The target is a thioesterase from Gammaproteobacteria.

Target sequence: MKHEKVFPELCDGIEIKKDMCDYNGHMNVLFYFKIFIDNLETYYENELGFSKEYFSKGFSSFSLEDNIRYLKECKINQVVSTRFRLHSINKKLIHLVSIMINESNEVCSIYETVIAHIDMTKRKTVNMEGRFFENIKIICERHNETEINLPLKLSIKPVS

Starting minibinder sequence: MEEIEIEIISELDGRKARVKGTVTIEENSINIRYEYEDGFLSASKVHRLMLEALKDILFDYPPI

Modelled complex:
Amino acid sequence: MKHEKVFPELCDGIEIKKDMCDYNGHMNVLFYFKIFIDNLETYYENELGFSKEYFSKGFSSFSLEDNIRYLKECKINQVVSTRFRLHSINKKLIHLVSIMINESNEVCSIYETVIAHIDMTKRKTVNMEGRFFENIKIICERHNETEINLPLKLSIKPVS
Amino acid sequence: MEEIEIEIISELDGRKARVKGTVTIEENSINIRYEYEDGFLSASKVHRLMLEALKDILFDYPPI
């Protein structure tokens, strides 16, 4: 099964530079995490609706748990990209899974995050509602047309 | 396996925010569980502050 079927969203490739690496030219474990996070920032804003408007209405999204697995070394001058999916949602939570892929199409790292939808005025997790929730639900359904092909470390209670 | 607790303290719009991260470090994985003790920090802000806090702790860990 091709990565693009399981993880339909693709982020542009990043060349691994000297400042991302240790003295041996191996990318530091924190830069794996940084690349995953940086690659997701635009998607959160533009596609999931975590926009300036969303925040101005008194909402936020909090990370509850992150998991990063390291499968293959990434070295200076290599190019890596990430792909991801909304694996599971409920009315309050999003479970996103991302993979980092090298030029040989090998999975170098797996990132998972569980994100909560927060009402900042009430200071608690609340249900996602209206068109905001329906958009995220449609995306999650599309991403799950293909079954995930790797074991996961995180989980949420899905919408039934 | 190693477990550490990291506390992030930051100001957002004049309010102090306090988030506790429980970091579990294994041979080929890192897990972080966040507890929001006071105030609110967005996921983007929490991730960036956590990266800074982990920098000195994980500097010597081999990537694989």
């Amino acid at each position: 099964m091709k990565h693009e079927k399981v993880f339909p969203e693709l982020c542009d490739g990043i060349e691994i530079k000297k400042d991302m690496c240790d003295y041996n030219g191996h990318m530091n474990v924190l830069f794996y995490f940084k690349i995953f996070i940086d690659n997701l920032e635009t998607y959160y804003e533009n596609e999931l609706g975590f926009s300036k408007e969303y925040f101005s209405k008194g909402f936020s999204s909090f990370s509850l748990e992150d998991n990063i697995r390291y499968l293959k070394e990434c070295k200076i001058n290599q190019v890596v990209s990430t792909r991801f999916r909304l694996h599971s949602i409920n009315k309050k939570l999003i479970h996103l899974v991302s993979i980092m892929i090298n030029e040989s199409n090998e999975v170098c790292s797996i990132y998972e995050t569980v994100i909560a939808h927060i009402d900042m005025t009430k200071r608690k997790t609340v249900n996602m509602e209206g068109r905001f929730f329906e958009n995220i639900k449609i995306i999650c359904e599309r991403h799950n047309e293909t079954e995930i092909n790797l074991p996961l470390k995180l989980s949420i209670k899905p919408v039934s | 396996m190693e477990e550490i607790e990291i506390e992030i303290i930051s100001e957002l719009d004049g309010r102090k925010a306090r988030v506790k991260g429980t970091v579990t470090i294994e041979e080929n994985s890192i897990n972080i569980r966040y507890e929001y003790e006071d105030g609110f920090l967005s996921a983007s802000k929490v991730h960036r502050l956590m990266l800074e806090a982990l920098k000195d702790i994980l500097f010597d860990y081999p990537p694989i």

All structures and outcomes here come from computed predictions of the interface, not from measurements.

## Variant 1: positions 33, 48, 59

For R33→N/R48→M/F59→Y, the predicted binding verdict is neutral. Binder R48 forms salt bridges with target D38 and E41 but sits near the like-charged target K34. Methionine gives up both attraction and repulsion, which may offset each other. Binder N33 rests against target E65, and position 59 stays peripheral. The starting design remains the incumbent, the best so far.

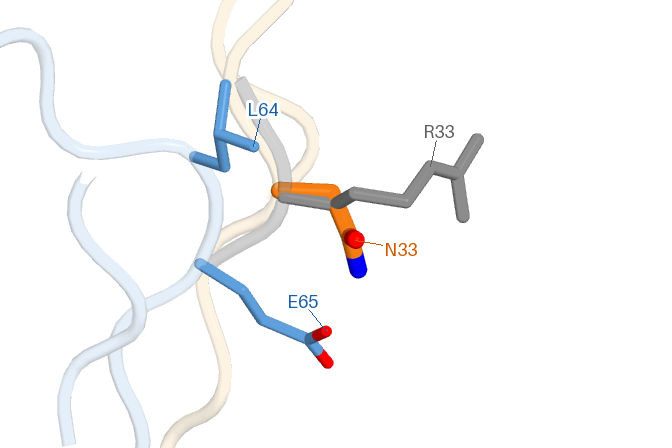
R33→N beside target L64 and E65, with the old side chain gray, the new one orange and target residues blue. The close-ups each come from a single predicted structure, whose polar contacts are dashed; the description keeps to bonds found in a majority of the models.

## Variant 2: positions 32, 51, 64

Following I32→Q/L51→M/I64→M, predicted affinity decreases. Binder Q32 keeps its backbone hydrogen bond to target D66 but leaves target F33. In the binder's helix, M51 loses target L30, while terminal M64 retains only L71 of the target's Y70–E73 stretch. Thinner packing is a plausible cause.

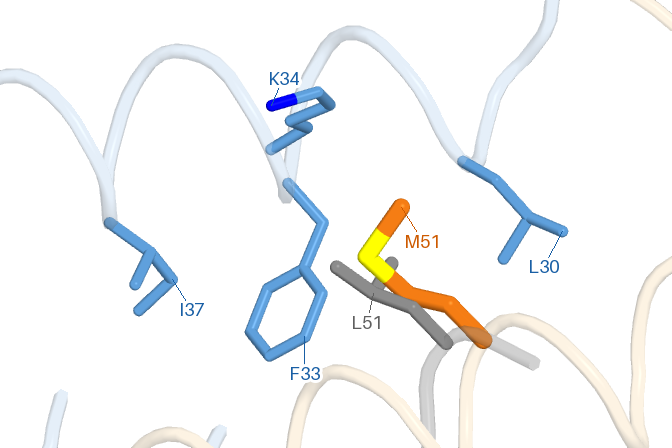
L51→M among target L30, F33, K34 and I37.

## Variant 3: positions 15, 30, 63

R15→N/I30→D/P63→G versus the incumbent: predicted to be far weaker. No reliable bound arrangement emerges, so only the old contacts offer clues. Binder I30, in the third strand, pairs its backbone with target I68 and leans on target Y70. A carboxylate probably suits this nonpolar setting poorly, although the other mutations may contribute.

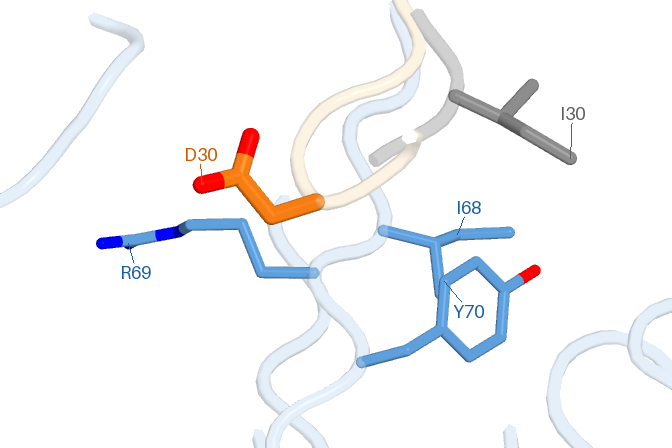
I30→D, laid onto the earlier design's pose, near target I68, R69 and Y70.

## Variant 4: positions 29, 30, 33

With S29→I/I30→L/R33→K, modelled affinity stays about where it was. Binder I29 lies against target R69, as serine does, and binder K33 meets target E65. Binder L30 shifts its packing from target Y70 to I68 and keeps the backbone bond. Preserved strand pairing may explain the tolerance.

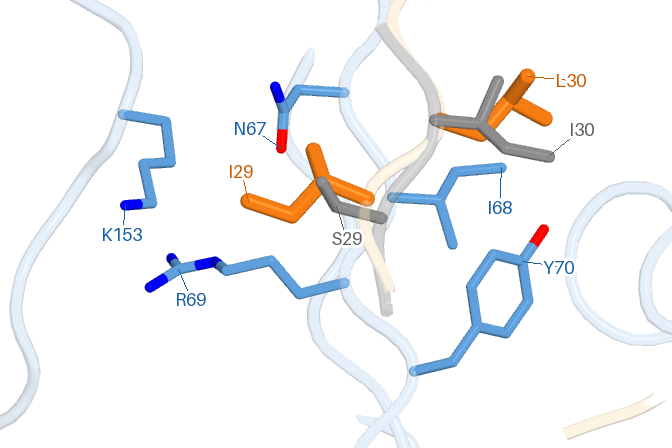
I30→L and S29→I along target N67, I68, R69 and Y70.

## Variant 5: positions 36, 54, 58

For Y36→D/L54→E/L58→I, the computed binding verdict is strongly unfavorable. Binder Y36 contacts target F62 and hydrogen-bonds to the backbone of target S63; aspartate does neither. Binder E54 puts a charge against target L30, binder I58 loses hold of that leucine, and the whole binder shifts. Disturbing two hydrophobic patches together probably accounts for the large drop.

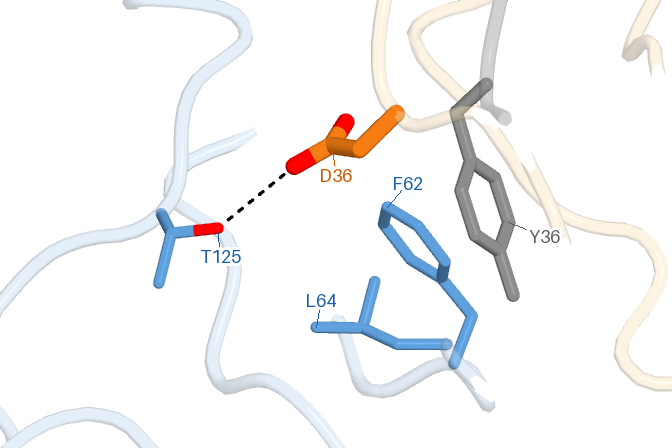
Y36→D near target F62, L64 and T125, with the old binder laid onto the new pose.

## Variant 6: positions 30, 62

Following I30→L/P62→V, predicted affinity increases. Binder P62 only grazes target V29, whereas valine settles against target D22 and H26. The binder's tail also gains backbone hydrogen bonds, from L58 and Y61 to target N28 and from Y61 to target V29, though its I64 leaves target Y70.

Binder L30 keeps the strand pairing and also appears in neutral variant 4, so the tail is the likelier source of the gain. Both mutations carry forward in the new incumbent.

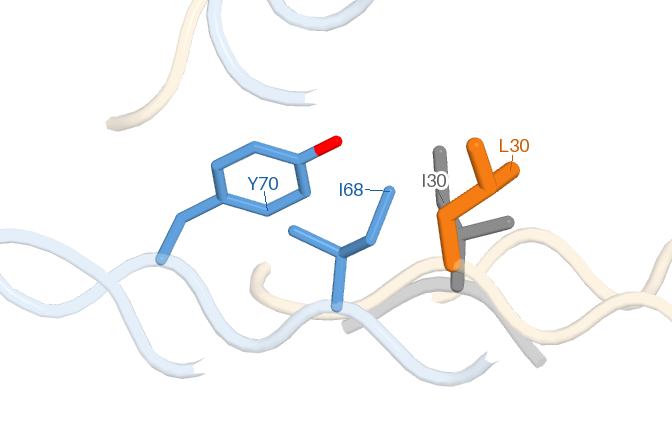
I30→L beside target I68 and Y70.

## Variant 7: positions 33, 54, 62

R33→N/L54→F/V62→M versus the incumbent: predicted to be weaker. Binder M62 leaves target D22 and H26, and the tail's new hydrogen bonds disappear. Binder N33 also forfeits the salt bridge that arginine now makes with target E65. Binder F54 adds contact with target F33, apparently without making up the difference.

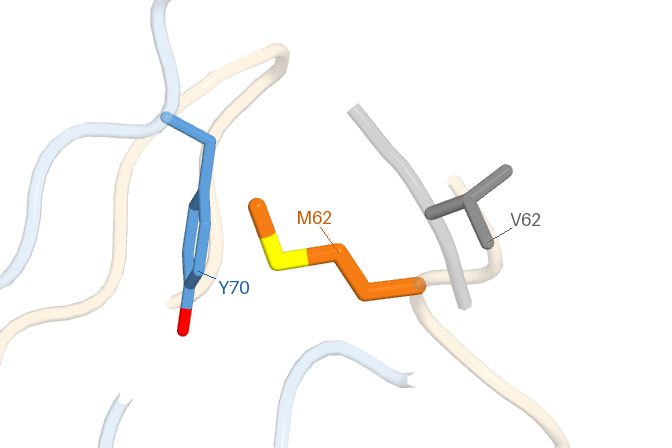
V62→M near target Y70, with the old binder laid onto the new pose.

## Variant 8: positions 15, 54

With R15→D/L54→I, expected affinity falls. Binder position 15 has no stable target contact either way, and I54 touches target L30 as leucine does. Nearby, binder L51 loses target L30 and binder H47 stops packing against target D66. A β-branched residue may unsettle the helix, but the contacts give no clear explanation.

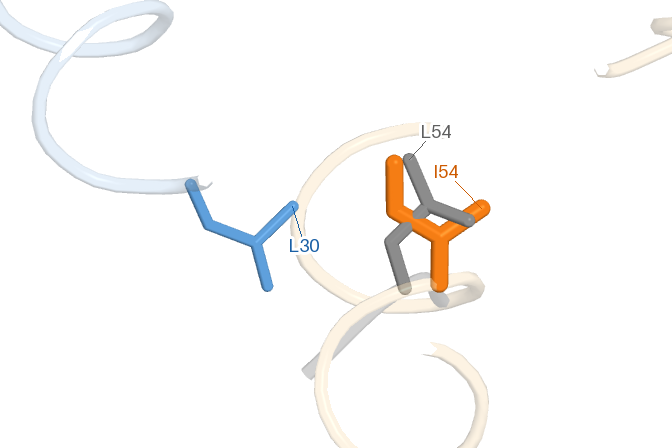
L54→I against target L30.

## Variant 9: positions 30, 31, 36

For L30→F/N31→R/Y36→H, the predicted binding verdict is unfavorable. Binder F30 adds packing against target I68 and Y70, while binder R31 trades hydrogen bonds to target E65 and N67 for a salt bridge with E65. Binder H36 keeps target F62 but loses S63. The losses seem to outweigh the gains, with no single mutation isolated.

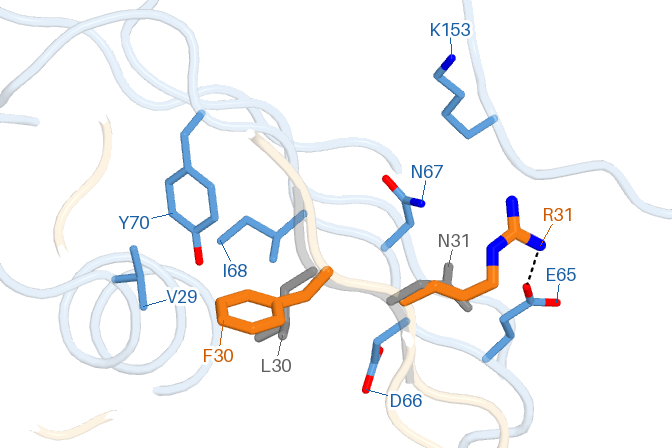
L30→F and N31→R near target E65, N67, I68 and Y70.

## Variant 10: positions 39, 55

Following G39→E/K55→P, computed affinity decreases sharply. Binder loop position 39 hardly meets the target before or after. Binder P55 touches target L30, but binder L51 loses that residue and binder L58 loses target N28 and V29. The cause may lie in the backbone: proline disrupts helices, and glycine allows turns that glutamate makes poorly.

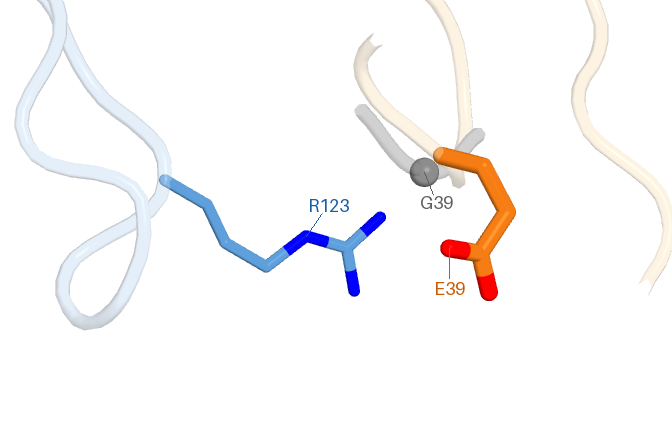
G39→E near target R123.

## Variant 11: positions 29, 51, 61

S29→M/L51→Q/Y61→S versus the incumbent: modelled as weaker. Binder Q51 hydrogen-bonds to the backbone of target L30 but leaves the ring of target F33. Binder S61 loses the tail's bonds to target N28 and V29. Those are backbone bonds, so tyrosine may help by positioning the loop. Binder M29 adds contact with target N67, evidently too little to compensate.

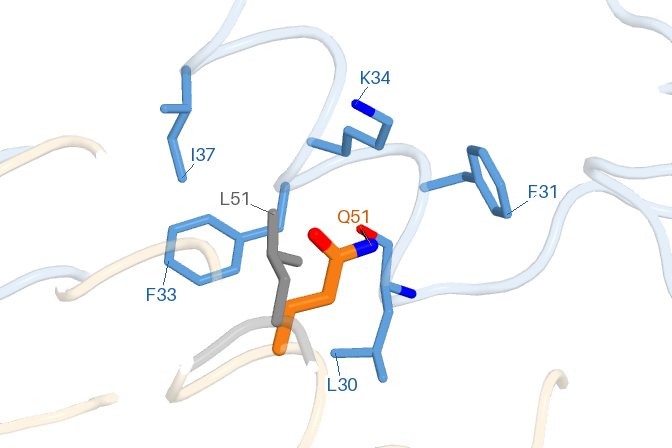
L51→Q among target L30, F31, F33, K34 and I37.

## Variant 12: positions 34, 36

With Y34→D/Y36→M, predicted affinity stays roughly level. Binder D34 loses tyrosine's packing along target S63–E65 and sits near the like-charged target D66, while binder M36 loses the bond to target S63. However, the backbone bond to target L64 survives, and binder V19, D34, M36 and V46 all contact target F62. This repacking may compensate.

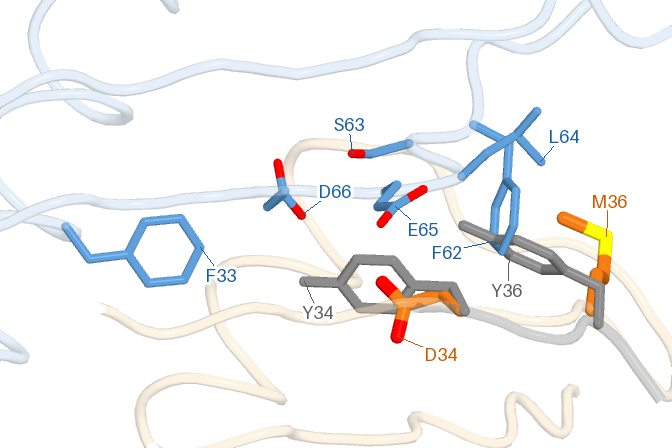
Y34→D and Y36→M near target F62, S63, L64 and D66.

## Variant 13: positions 32, 62, 64

For I32→K/V62→H/I64→Q, the modelled binding verdict is unfavorable. Binder K32 keeps target F33 and adds a salt bridge to target D66. In the binder's tail, however, neither H62 nor Q64 makes a lasting contact, and Y61 loses its bond to target N28. As in variant 7, a larger residue at 62 accompanies a looser tail.

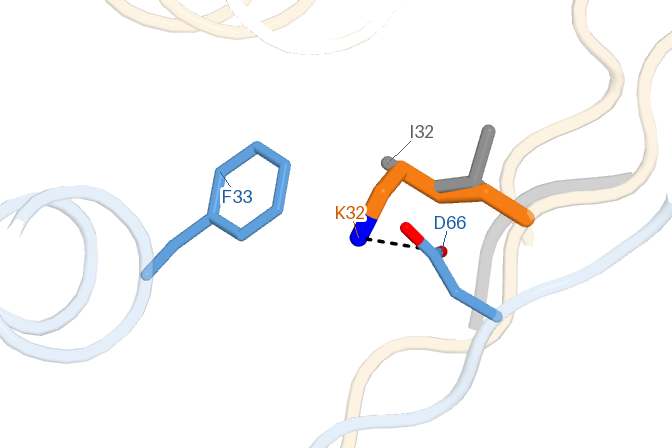
I32→K beside target F33 and D66.

## Variant 14: positions 37, 43, 51

Following E37→L/A43→T/L51→Y, expected affinity increases. Binder T43 keeps alanine's backbone bond to target S61, adds hydrogen bonds to target S61 and the S63 backbone, and reaches target Y44 and I115. Threonine's hydroxyl and methyl groups seem well matched to this mixed site.

Binder Y51 spans target L30, F33 and K34 as leucine does, and position 37 stays off the interface. The contacts point to T43, although its effect is not isolated. All three mutations enter the new incumbent.

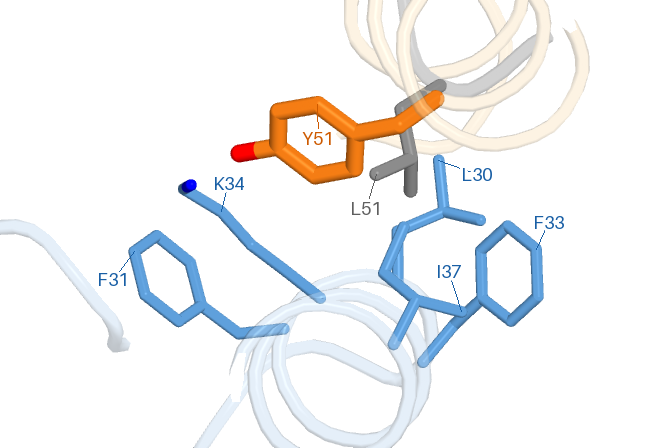
L51→Y among target L30, F31, F33, K34 and I37.

## Variant 15: positions 28, 34

N28→M/Y34→N versus the incumbent: predicted to be weaker. Binder M28 keeps the backbone bond to target Y70. Binder N34 still pairs with target L64, exchanging contacts with target E65 and D66 for target F62 and a bond to the S63 backbone. Since variant 12 tolerates aspartate here, losing the ring is not a sufficient explanation.

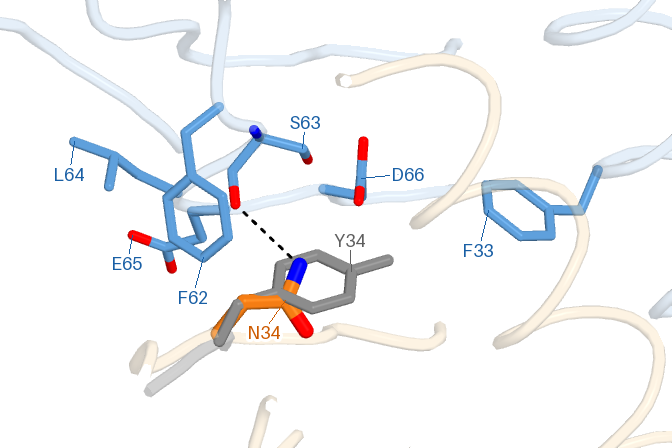
Y34→N near target F62, S63, L64, E65 and D66.

## Variant 16: positions 40, 64

With F40→Y/I64→F, computed affinity stays about the same. Binder Y40 gains a hydrogen bond to target S60 but leaves target F55 and I118. Binder F64 spreads over target Y32 and Y70–E73, where isoleucine touches only K72, yet binder Y61 loses its bond to target V29. These trades appear to cancel.

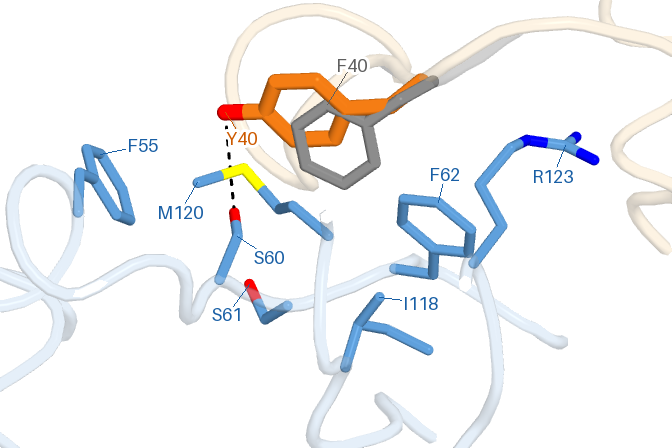
F40→Y near target F55, S60, F62, I118 and M120.

## Variant 17: positions 40, 41, 64

For F40→Y/L41→I/I64→F, the predicted binding verdict is neutral. Binder Y40 and F64 repeat the exchanges of variant 16. Binder position 41 only brushes target S61 and F62 with either side chain, which may be why it makes little difference.

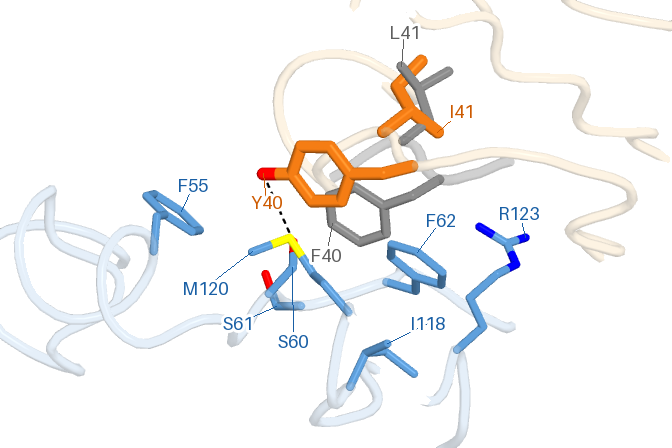
F40→Y and L41→I near target S60, S61, F62 and M120.

## What this target wants

The best design overall is variant 14, which carries I30→L/E37→L/A43→T/L51→Y/P62→V. It is predicted to bind better than the start, with a confidently modelled interface.

Final sequence: MEEIEIEIISELDGRKARVKGTVTIEENSLNIRYEYLDGFLSTSKVHRLMYEALKDILFDYVPI

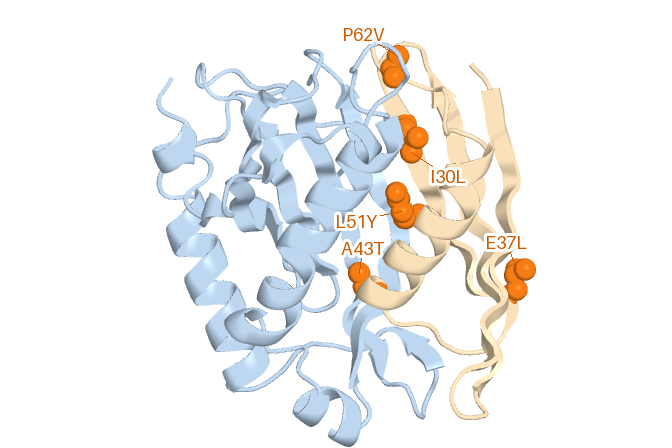
The final complex, with the target pale blue, the binder pale orange and side chains that differ from the start as orange spheres.

The predictions favor a binder strand whose positions 28, 30, 32 and 34 pair backbones with target Y70, I68, D66 and L64. They favor leucine or isoleucine at 30, a hydrogen-bonding asparagine at 31 and isoleucine at 32. Aromatic or long nonpolar residues at binder 36 and 40 cover target F62.

On the binder's helix, they favor threonine at 43 and retain H47, which hydrogen-bonds to target S63 and D66. Leucine or tyrosine at 51 spans target L30, F33 and K34, supported by leucines at binder 54 and 58. In the tail, Y61 and a compact valine at 62 accompany backbone bonds to target N28 and V29.

The predictions disfavor variants with acidic residues at binder 30, 36 or 54, proline in the helix, or methionine or histidine at 62. An added salt bridge does not rescue variants that lose other contacts. Because every variant combines mutations, these single-position preferences remain inferences.